Edits to a three-helix minibinder against a Bacteroidota phasin-domain protein

The target is a phasin domain-containing protein from Bacteroidota, possibly shown here as a single domain of a longer chain. Phasins are best known as proteins that coat the storage granules of polyester-accumulating bacteria.

Target sequence: MKDEKKTSNPFDNIFDFYFEQAEKAEPQVKQGIEDWFILCDKVAEQTISLQNNLFTSTADKKSNNDNVIQQSKSLAKVIIATQKELALSMTDFAFKGLQTLKNTKNK

The site is helical and draws on two parts of the target chain, one running from Y18 to F55 and the other from K73 to L98. Much of it is nonpolar: W36, L39, V43, L50 and F55 in the first part, A87, M90 and F95 in the second. Polar side chains are scattered among them, notably Q46, Q51, N53 and Q83, and D35 supplies a negative charge.

The binder is a minibinder of 82 residues with three helices.

Starting design: SPLIRMIRFFKSFLEEIARRAEGNPEARRNARNLIDLFDQMERRVERLREIIRGNPGLRTFIDSFFIPSLISLWFIFFGPLL

Predicted structure:
Amino acid sequence: MKDEKKTSNPFDNIFDFYFEQAEKAEPQVKQGIEDWFILCDKVAEQTISLQNNLFTSTADKKSNNDNVIQQSKSLAKVIIATQKELALSMTDFAFKGLQTLKNTKNK
Amino acid sequence: SPLIRMIRFFKSFLEEIARRAEGNPEARRNARNLIDLFDQMERRVERLREIIRGNPGLRTFIDSFFIPSLISLWFIFFGPLL
Repeated sequence: MKDEKKTSNPFDNIFDFYFEQAEKAEPQVKQGIEDWFILCDKVAEQTISLQNNLFTSTADKKSNNDNVIQQSKSLAKVIIATQKELALSMTDFAFKGLQTLKNTKNK
Repeated sequence: SPLIRMIRFFKSFLEEIARRAEGNPEARRNARNLIDLFDQMERRVERLREIIRGNPGLRTFIDSFFIPSLISLWFIFFGPLL
């Protein structure tokens, strides 16, 4: 004997569809966030290289520019890494919230 | 889209740097590499928005992380100059 058709509540079917679509999107959203921050890291490295090539042609301030550039690089890496971890953590929280709503609705 | 407009602003600025850097081929290459990276960022935004097009709340949610990261990249570019 098989369980069967759910009741004829069409709102339950609509909500199940939207929750299913959101659950299917979760890995693609997380991958998109990870890929974005990989690109942010590459942009930061190329920006620092651009600054080095623009400023190194003025030899008078080479050592001071190197120190400022290294401090800016270190600060930028911390900021970008923090933003990445925040984005991934809040994304996990948001999808868990959707799952909780789905489970509550089904009760 | 503010996110796409910010990306295009960075690309336009980098195109001007590449134009003015004719006597500095390494700086021109860095600027063109950056333009390509921002092109990739724009395509990633478009692809991600296609995946979530049925969910405008997720679209706004994702923009609220991507916009501050672009602001941080702007600060890296202009931080040593200030």

In the starting model, binder helix 2 (including L34, L37, M41 and L48) covered the first part of the site. Helix 3 reached both parts, with F61 and F65 on the second and L73 and F77 on the first. Helix 1 contributed less, mainly L3 and I7 against the target's W36. The structures and the binding outcomes alike were computed from modelled complexes, not measured. Each trial below was compared with the running best, which at first was the starting design.

1. Trial 1 combined the edits S69N and L81Y, both in binder helix 3. S69 hydrogen-bonded to the target's W36 and lay against F37, while L81 sat near the end of the helix against F55. Predicted binding was essentially unchanged, so the starting design remained the running best. N69 kept both of the old contacts and added a hydrogen bond to the target's Q83, and Y81 still covered F55. The likely reason is that both new side chains could do the old ones' work; the extra hydrogen bond brought no visible gain.

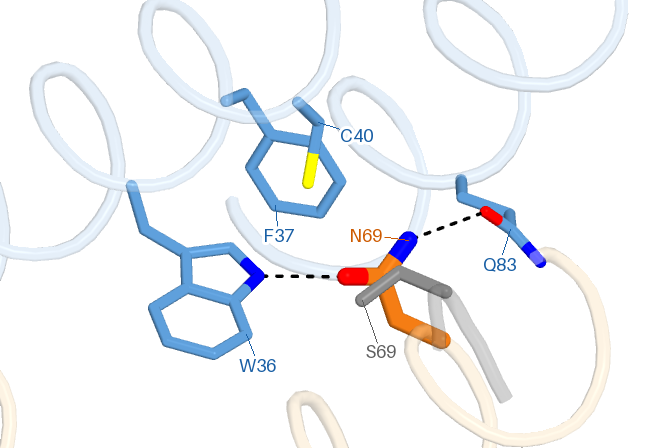
Close-up of S69N near the target's W36, F37, C40 and Q83, with the old side chain in gray, the new one in orange and the target's residues in blue. The close-ups each come from a single predicted structure, whose polar contacts are dashed; the description keeps to bonds found in a majority of the models.

2. Trial 2 made the edits E26D, at the start of binder helix 2, and F77Y, in helix 3. E26 rested on the target's N53. F77 lay against T47 and L50, and its backbone hydrogen-bonded to Q51. The pair was predicted to be tolerated, with no clear change, and was not carried forward. D26 stayed on N53. Y77 kept T47 and the backbone bond, left L50, and touched A44, I48 and A76 instead. Each edit preserved the character of its side chain, a negative charge in one case and an aromatic ring in the other, which probably explains the result.

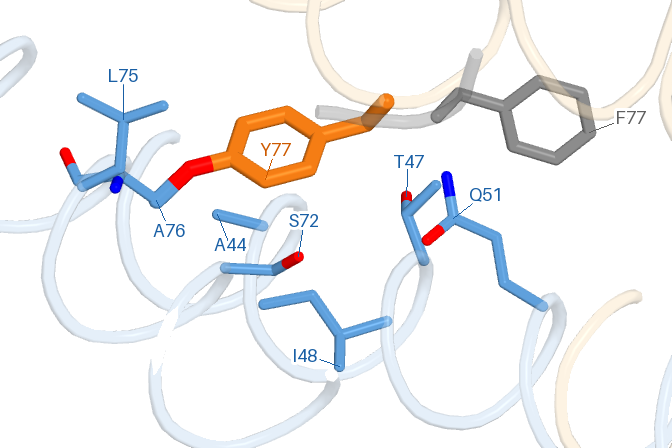
Close-up of F77Y with the target's A44, T47, I48, Q51 and A76 among the residues drawn.

3. Trial 3 paired L37Q in binder helix 2 with F61I in helix 3. L37 packed against the target's K42 and V43, and F61 against M90, T91 and A94. The double edit was predicted to be severely damaging, and the starting design stayed the running best. Q37 kept only V43 and I61 only M90. Binder N30, which was not edited, also lost its hydrogen bonds to Q46 and N53. A likely cause is the loss of nonpolar contact at both positions, though the trial cannot say which edit cost more.

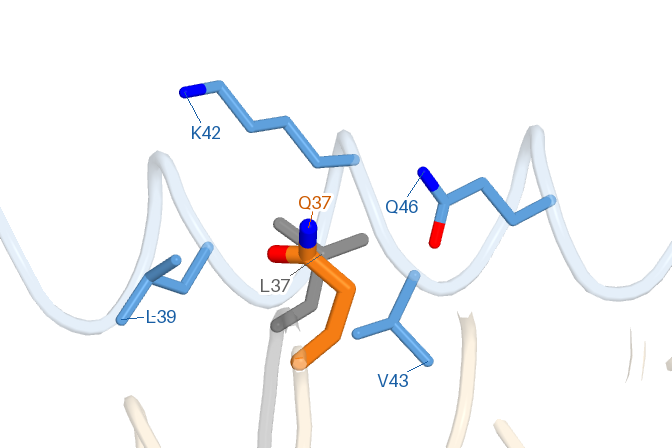
Close-up of L37Q beside the target's L39, K42, V43 and Q46.

4. Trial 4 tested I7R in binder helix 1 together with A27S in helix 2. I7 lay on the target's W36, and A27 on L54. This design came out behind in the prediction and was dropped. R7 held no lasting contact with the target, and S27 only grazed L50, N53 and L54. A charged arginine is a poor substitute for an oily side chain against tryptophan, which may account for part of the loss, but A27S was never separated from it.

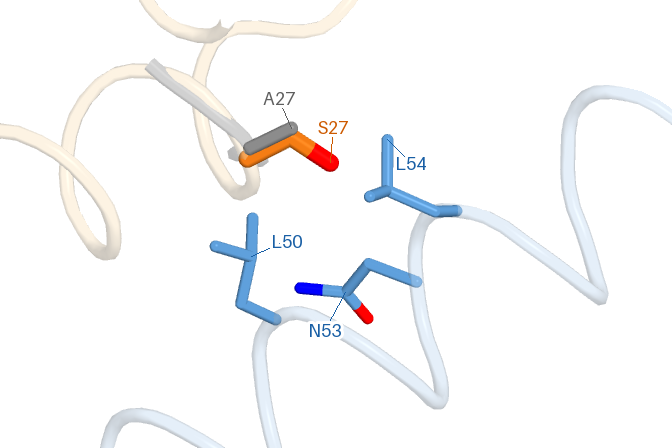
Close-up of A27S with the target's L50, N53 and L54.

5. Trial 5 brought four edits together: I7M, A27Y, S69D and F77R. In the running best, I7 touched the target's W36 and A27 touched L54. S69 hydrogen-bonded to W36 and lay on F37, while F77 covered T47 and L50 and made its backbone bond to Q51. Predicted binding was reduced by a wide margin, and none of the edits was kept. The model did not settle on a reliable placement, so no new contacts can be read from it. S69D and F77R both put charge where there had been none, a plausible contributor, but the blame cannot be divided among the four.

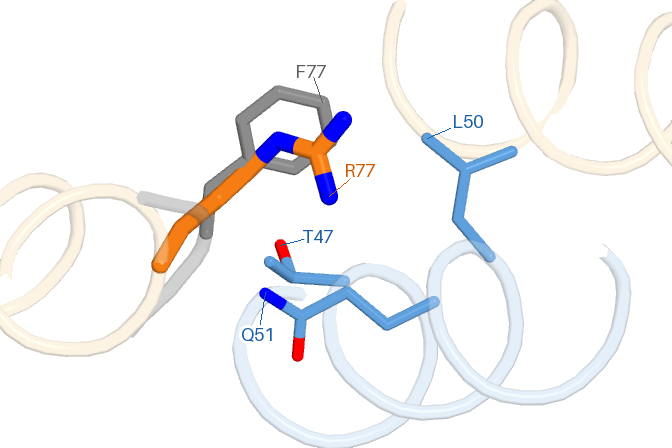
Close-up of F77R with the target's T47, L50 and Q51.

6. Trial 6 changed R44 in binder helix 2 and N55 in the loop before helix 3, through the edits R44I and N55F. R44 formed a salt bridge with the target's D35, whereas N55 had no lasting contact. The pair was predicted to improve binding, and both edits were carried forward into a new running best. I44 gave up the salt bridge but packed against G32, D35, W36 and L39. F55 reached Y18, Q21 and A22, a patch the loop had not used before. The added nonpolar contact probably outweighed the lost charge pair, although the two edits share the credit.

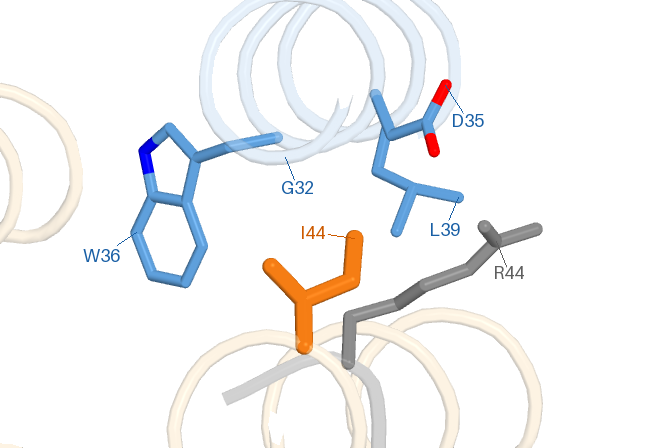
Close-up of R44I with the target's G32, D35, W36 and L39.

7. Trial 7 applied N33S, R47H, F55I and P68N to the new running best. N33 hydrogen-bonded to the target's Q46, R47 formed a salt bridge with D35, F55 covered Y18, Q21 and A22, and P68 made only light contact with Q83. The set scored about level with the running best, which stayed in place. S33 touched Q46 only lightly, H47 brushed Q28 instead of pairing with D35, and N68 stayed at the edge of Q83. I55 held on to Y18 and A22. That the nonpolar contact at 55 largely survived may be why the loss of polar contacts elsewhere did not show.

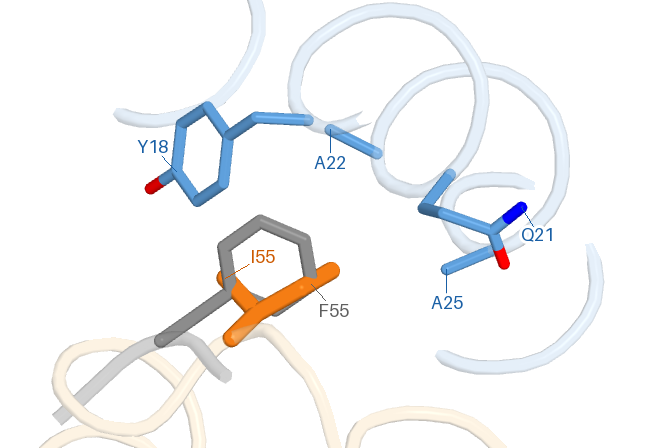
Close-up of F55I with the target's Y18, Q21, A22 and A25.

8. Trial 8 made two conservative edits in binder helix 2, N30Q and L34I. The side chain of N30 hydrogen-bonded to the target's Q46 and N53 and to the backbone of L50, and it also lay against S49 and L50. L34 packed on V43, Q46 and L50. Together the edits were predicted to be tolerated, with no real change, and the running best stood. Q30 now hydrogen-bonded to S49 and N53, while I34 exchanged V43 for T47. One side chain stayed polar and the other nonpolar, the probable reason so little moved.

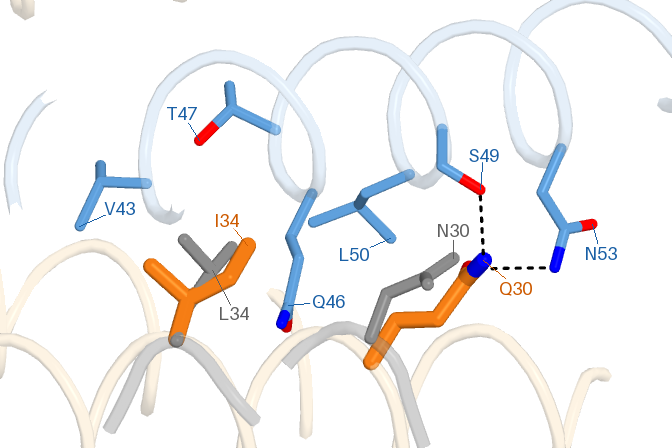
Close-up of N30Q and L34I with the target's V43, Q46, T47, S49, L50 and N53.

9. Trial 9 combined I52L, at the end of binder helix 2, with F61M, F65D and F77Y in helix 3. I52 lightly touched the target's V29. F61 lay on M90 and T91, F65 on L86, A87 and M90, and F77 on T47, with its backbone bonded to Q51. The design came out ahead in the prediction, and all four edits were carried forward. L52 packed more firmly on V29, and M61 kept both of its partners. D65 kept only A87, while Y77 spread over A44, T47, I48 and A76 and retained its backbone bond. The broader contact at 52 and 77 may have helped, but no single edit can claim the gain.

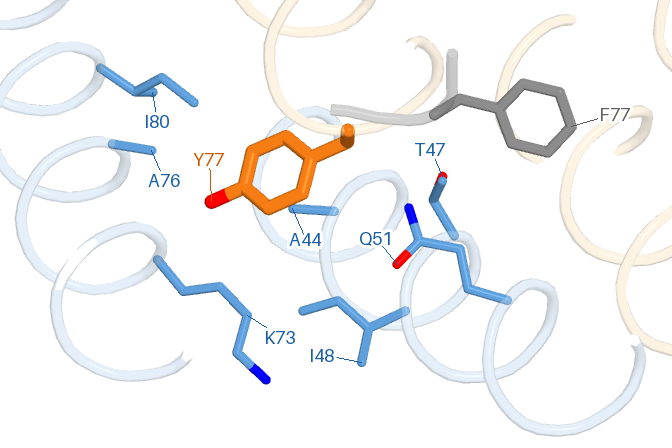
Close-up of F77Y with the target's A44, T47, I48, Q51, A76 and I80 among the residues drawn.

10. Trial 10 introduced Q40E, I51P and L52M in binder helix 2 and L58G near the start of helix 3. Q40 rested on the target's L39, I51 on A25 and Q28, L52 on V29, and L58 on F95. The combination was predicted to impair binding, and the design from trial 9 remained the running best. E40, P51 and M52 kept their old partners, but G58 had no lasting contact. Glycine has no side chain with which to cover F95, a likely part of the loss, though the other three edits were not tested apart from it.

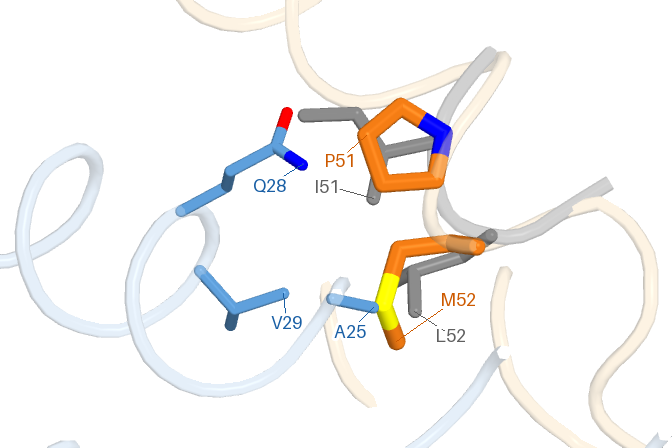
Close-up of I51P and L52M with the target's A25, Q28 and V29.

11. Trial 11 enlarged one side chain and shrank another, with L52W in binder helix 2 and F78S in helix 3. L52 packed on the target's V29, and F78 on T47. This version scored below the running best and was set aside. W52 kept V29 and even gained F95, while S78 only skimmed T47 and Q51. The contacts do not settle the matter. The much bulkier tryptophan may have crowded its surroundings, but that is a guess.

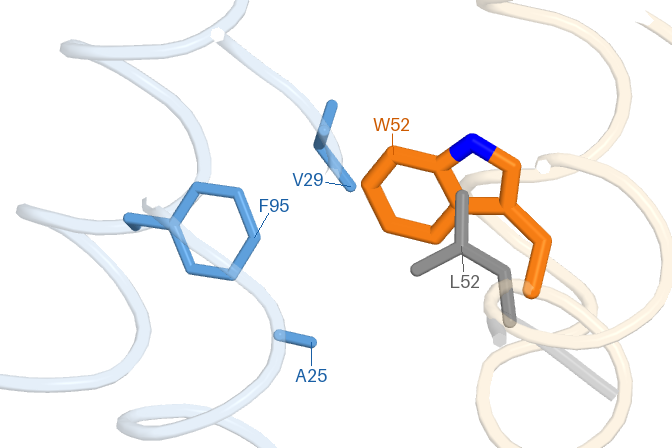
Close-up of L52W with the target's A25, V29 and F95.

12. Trial 12 tried I7Q in binder helix 1 with I51V in helix 2. I7 lay on the target's W36, and I51 on A25 and Q28. Predicted binding held about steady, and neither edit was adopted. Q7 still covered W36, and V51 still covered A25 and Q28. Valine is nonpolar like isoleucine, and glutamine, though polar, carries no charge, so both could probably keep their places.

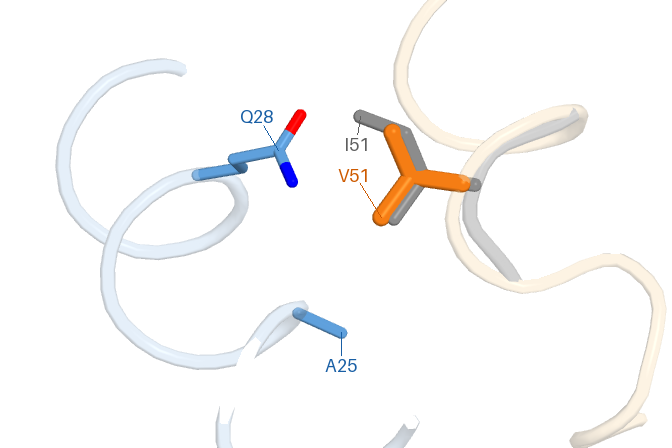
Close-up of I51V with the target's A25 and Q28.

13. Trial 13 made the edits L34T, D65F, P68S and F78I, the second of which restored the original residue. L34 packed on the target's V43, Q46 and L50, and D65 on A87. The backbone of P68 hydrogen-bonded to Q83, and F78 lay on T47. The outcome was roughly neutral in the prediction, leaving the running best unchanged. T34 kept only V43, S68 lost its hydrogen bond, and I78 made slight contact with V43 and T47. F65 regained L86 and M90 alongside A87. The larger nonpolar surface at 65 may have offset the losses elsewhere.

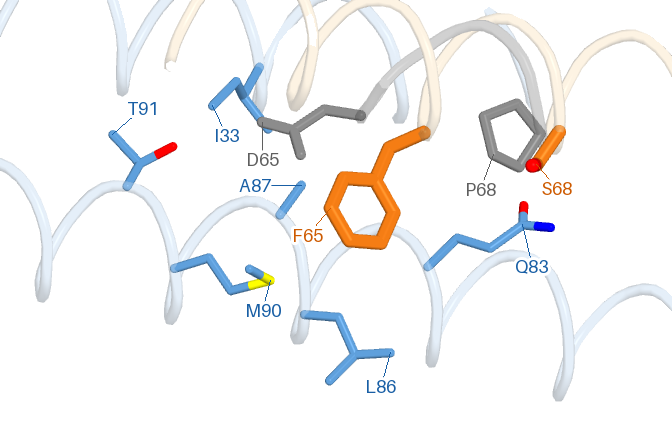
Close-up of D65F and P68S with the target's I33, Q83, L86, A87, M90 and T91.

14. Trial 14 placed L70V and F78H in binder helix 3. L70 packed on the target's W36, and F78 on T47. The two edits were predicted to be tolerated, without a clear gain or loss, and were not carried forward. V70 remained on W36. H78 left T47 and made only slight contact with Q51. Valine's nonpolar surface probably sufficed against the tryptophan, and the contact between F78 and T47 seems to have mattered little.

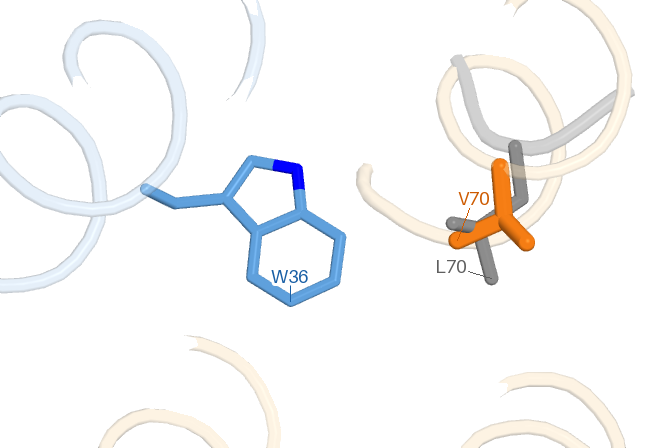
Close-up of L70V with the target's W36.

15. Trial 15 returned to I51V, this time with L81V near the end of binder helix 3. I51 touched the target's A25 and Q28, and L81 touched L50 and Q51. Predicted binding was again about the same, and the running best stood. V51 kept both partners, while V81 merely grazed Q51 and F55. The smaller side chain at 81 reached less of the target, yet the interface appears to depend little on that position.

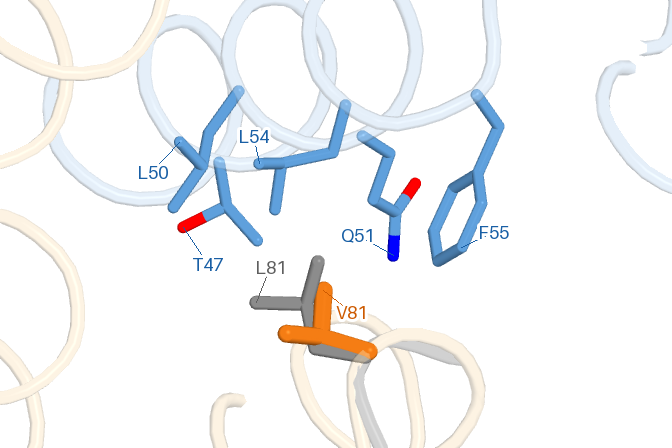
Close-up of L81V with the target's T47, L50, Q51, L54 and F55.

16. Trial 16 joined L3I in binder helix 1, N30Q in helix 2, and M61Y and S72L in helix 3. L3 lay on the target's W36. N30 hydrogen-bonded to Q46, N53 and the backbone of L50, M61 packed on M90 and T91, and S72 hydrogen-bonded to Q83. The set was predicted to be damaging and was rejected. I3 stayed on W36, and Q30 hydrogen-bonded to S49 and N53. Y61 exchanged T91 for A87, and L72 had no lasting contact. Leucine cannot replace serine's hydrogen bond, which may explain part of the loss, but M61Y could equally have contributed.

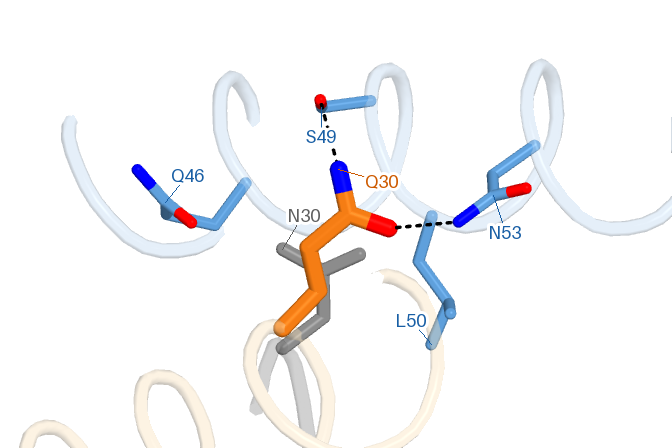
Close-up of N30Q with the target's Q46, S49, L50 and N53.

The overall best was therefore the design from trial 9, which carries R44I, N55F, I52L, F61M, F65D and F77Y and is predicted to bind better than the starting design.

Final design: SPLIRMIRFFKSFLEEIARRAEGNPEARRNARNLIDLFDQMERIVERLREILRGFPGLRTMIDSDFIPSLISLWFIYFGPLL

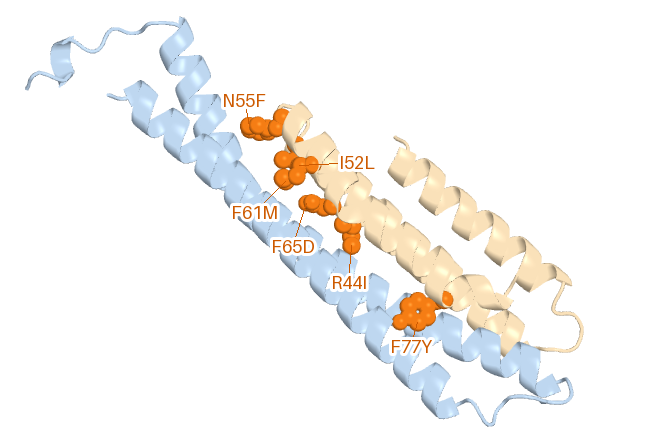
The whole final complex, with the target in pale blue, the binder in pale orange and the side chains that differ from the start shown as orange spheres.

Taken together, the predictions favor a binder that lays nonpolar side chains along the target's first helical stretch and reaches across to the second. In binder helix 2, leucine at 37 is worth keeping against K42 and V43, since glutamine there was part of a heavy loss. Isoleucine at 44, packed around D35 and W36, is favored over arginine's salt bridge, though it was tested only alongside N55F. Leucine at 52 suits V29, while methionine and tryptophan appeared there only in losing combinations. In the loop, a nonpolar residue at 55, either phenylalanine or isoleucine, covers Y18 and A22.

In helix 3, leucine at 58 covers F95, and phenylalanine or methionine at 61 suits M90 and T91; isoleucine and tyrosine at 61 appeared only in losing sets. An aromatic residue at 77, phenylalanine or tyrosine, fits beside T47. Small polar side chains serve at 69, where serine or asparagine bonds to W36, and at 72, where serine bonds to Q83.

Other positions look forgiving. Position 7 accepted glutamine, 34 accepted isoleucine or threonine, 51 accepted valine, 70 accepted valine, and 81 accepted tyrosine or valine. Position 65 accepted either aspartate or phenylalanine, so the aspartate in the final design should not be read as a requirement.

The predictions advise caution with new charge at 7, 69 and 77, glycine at 58, and proline at 51, where it may also disturb the helix. Each of these was tried only in company, so they are suspects, not proven faults.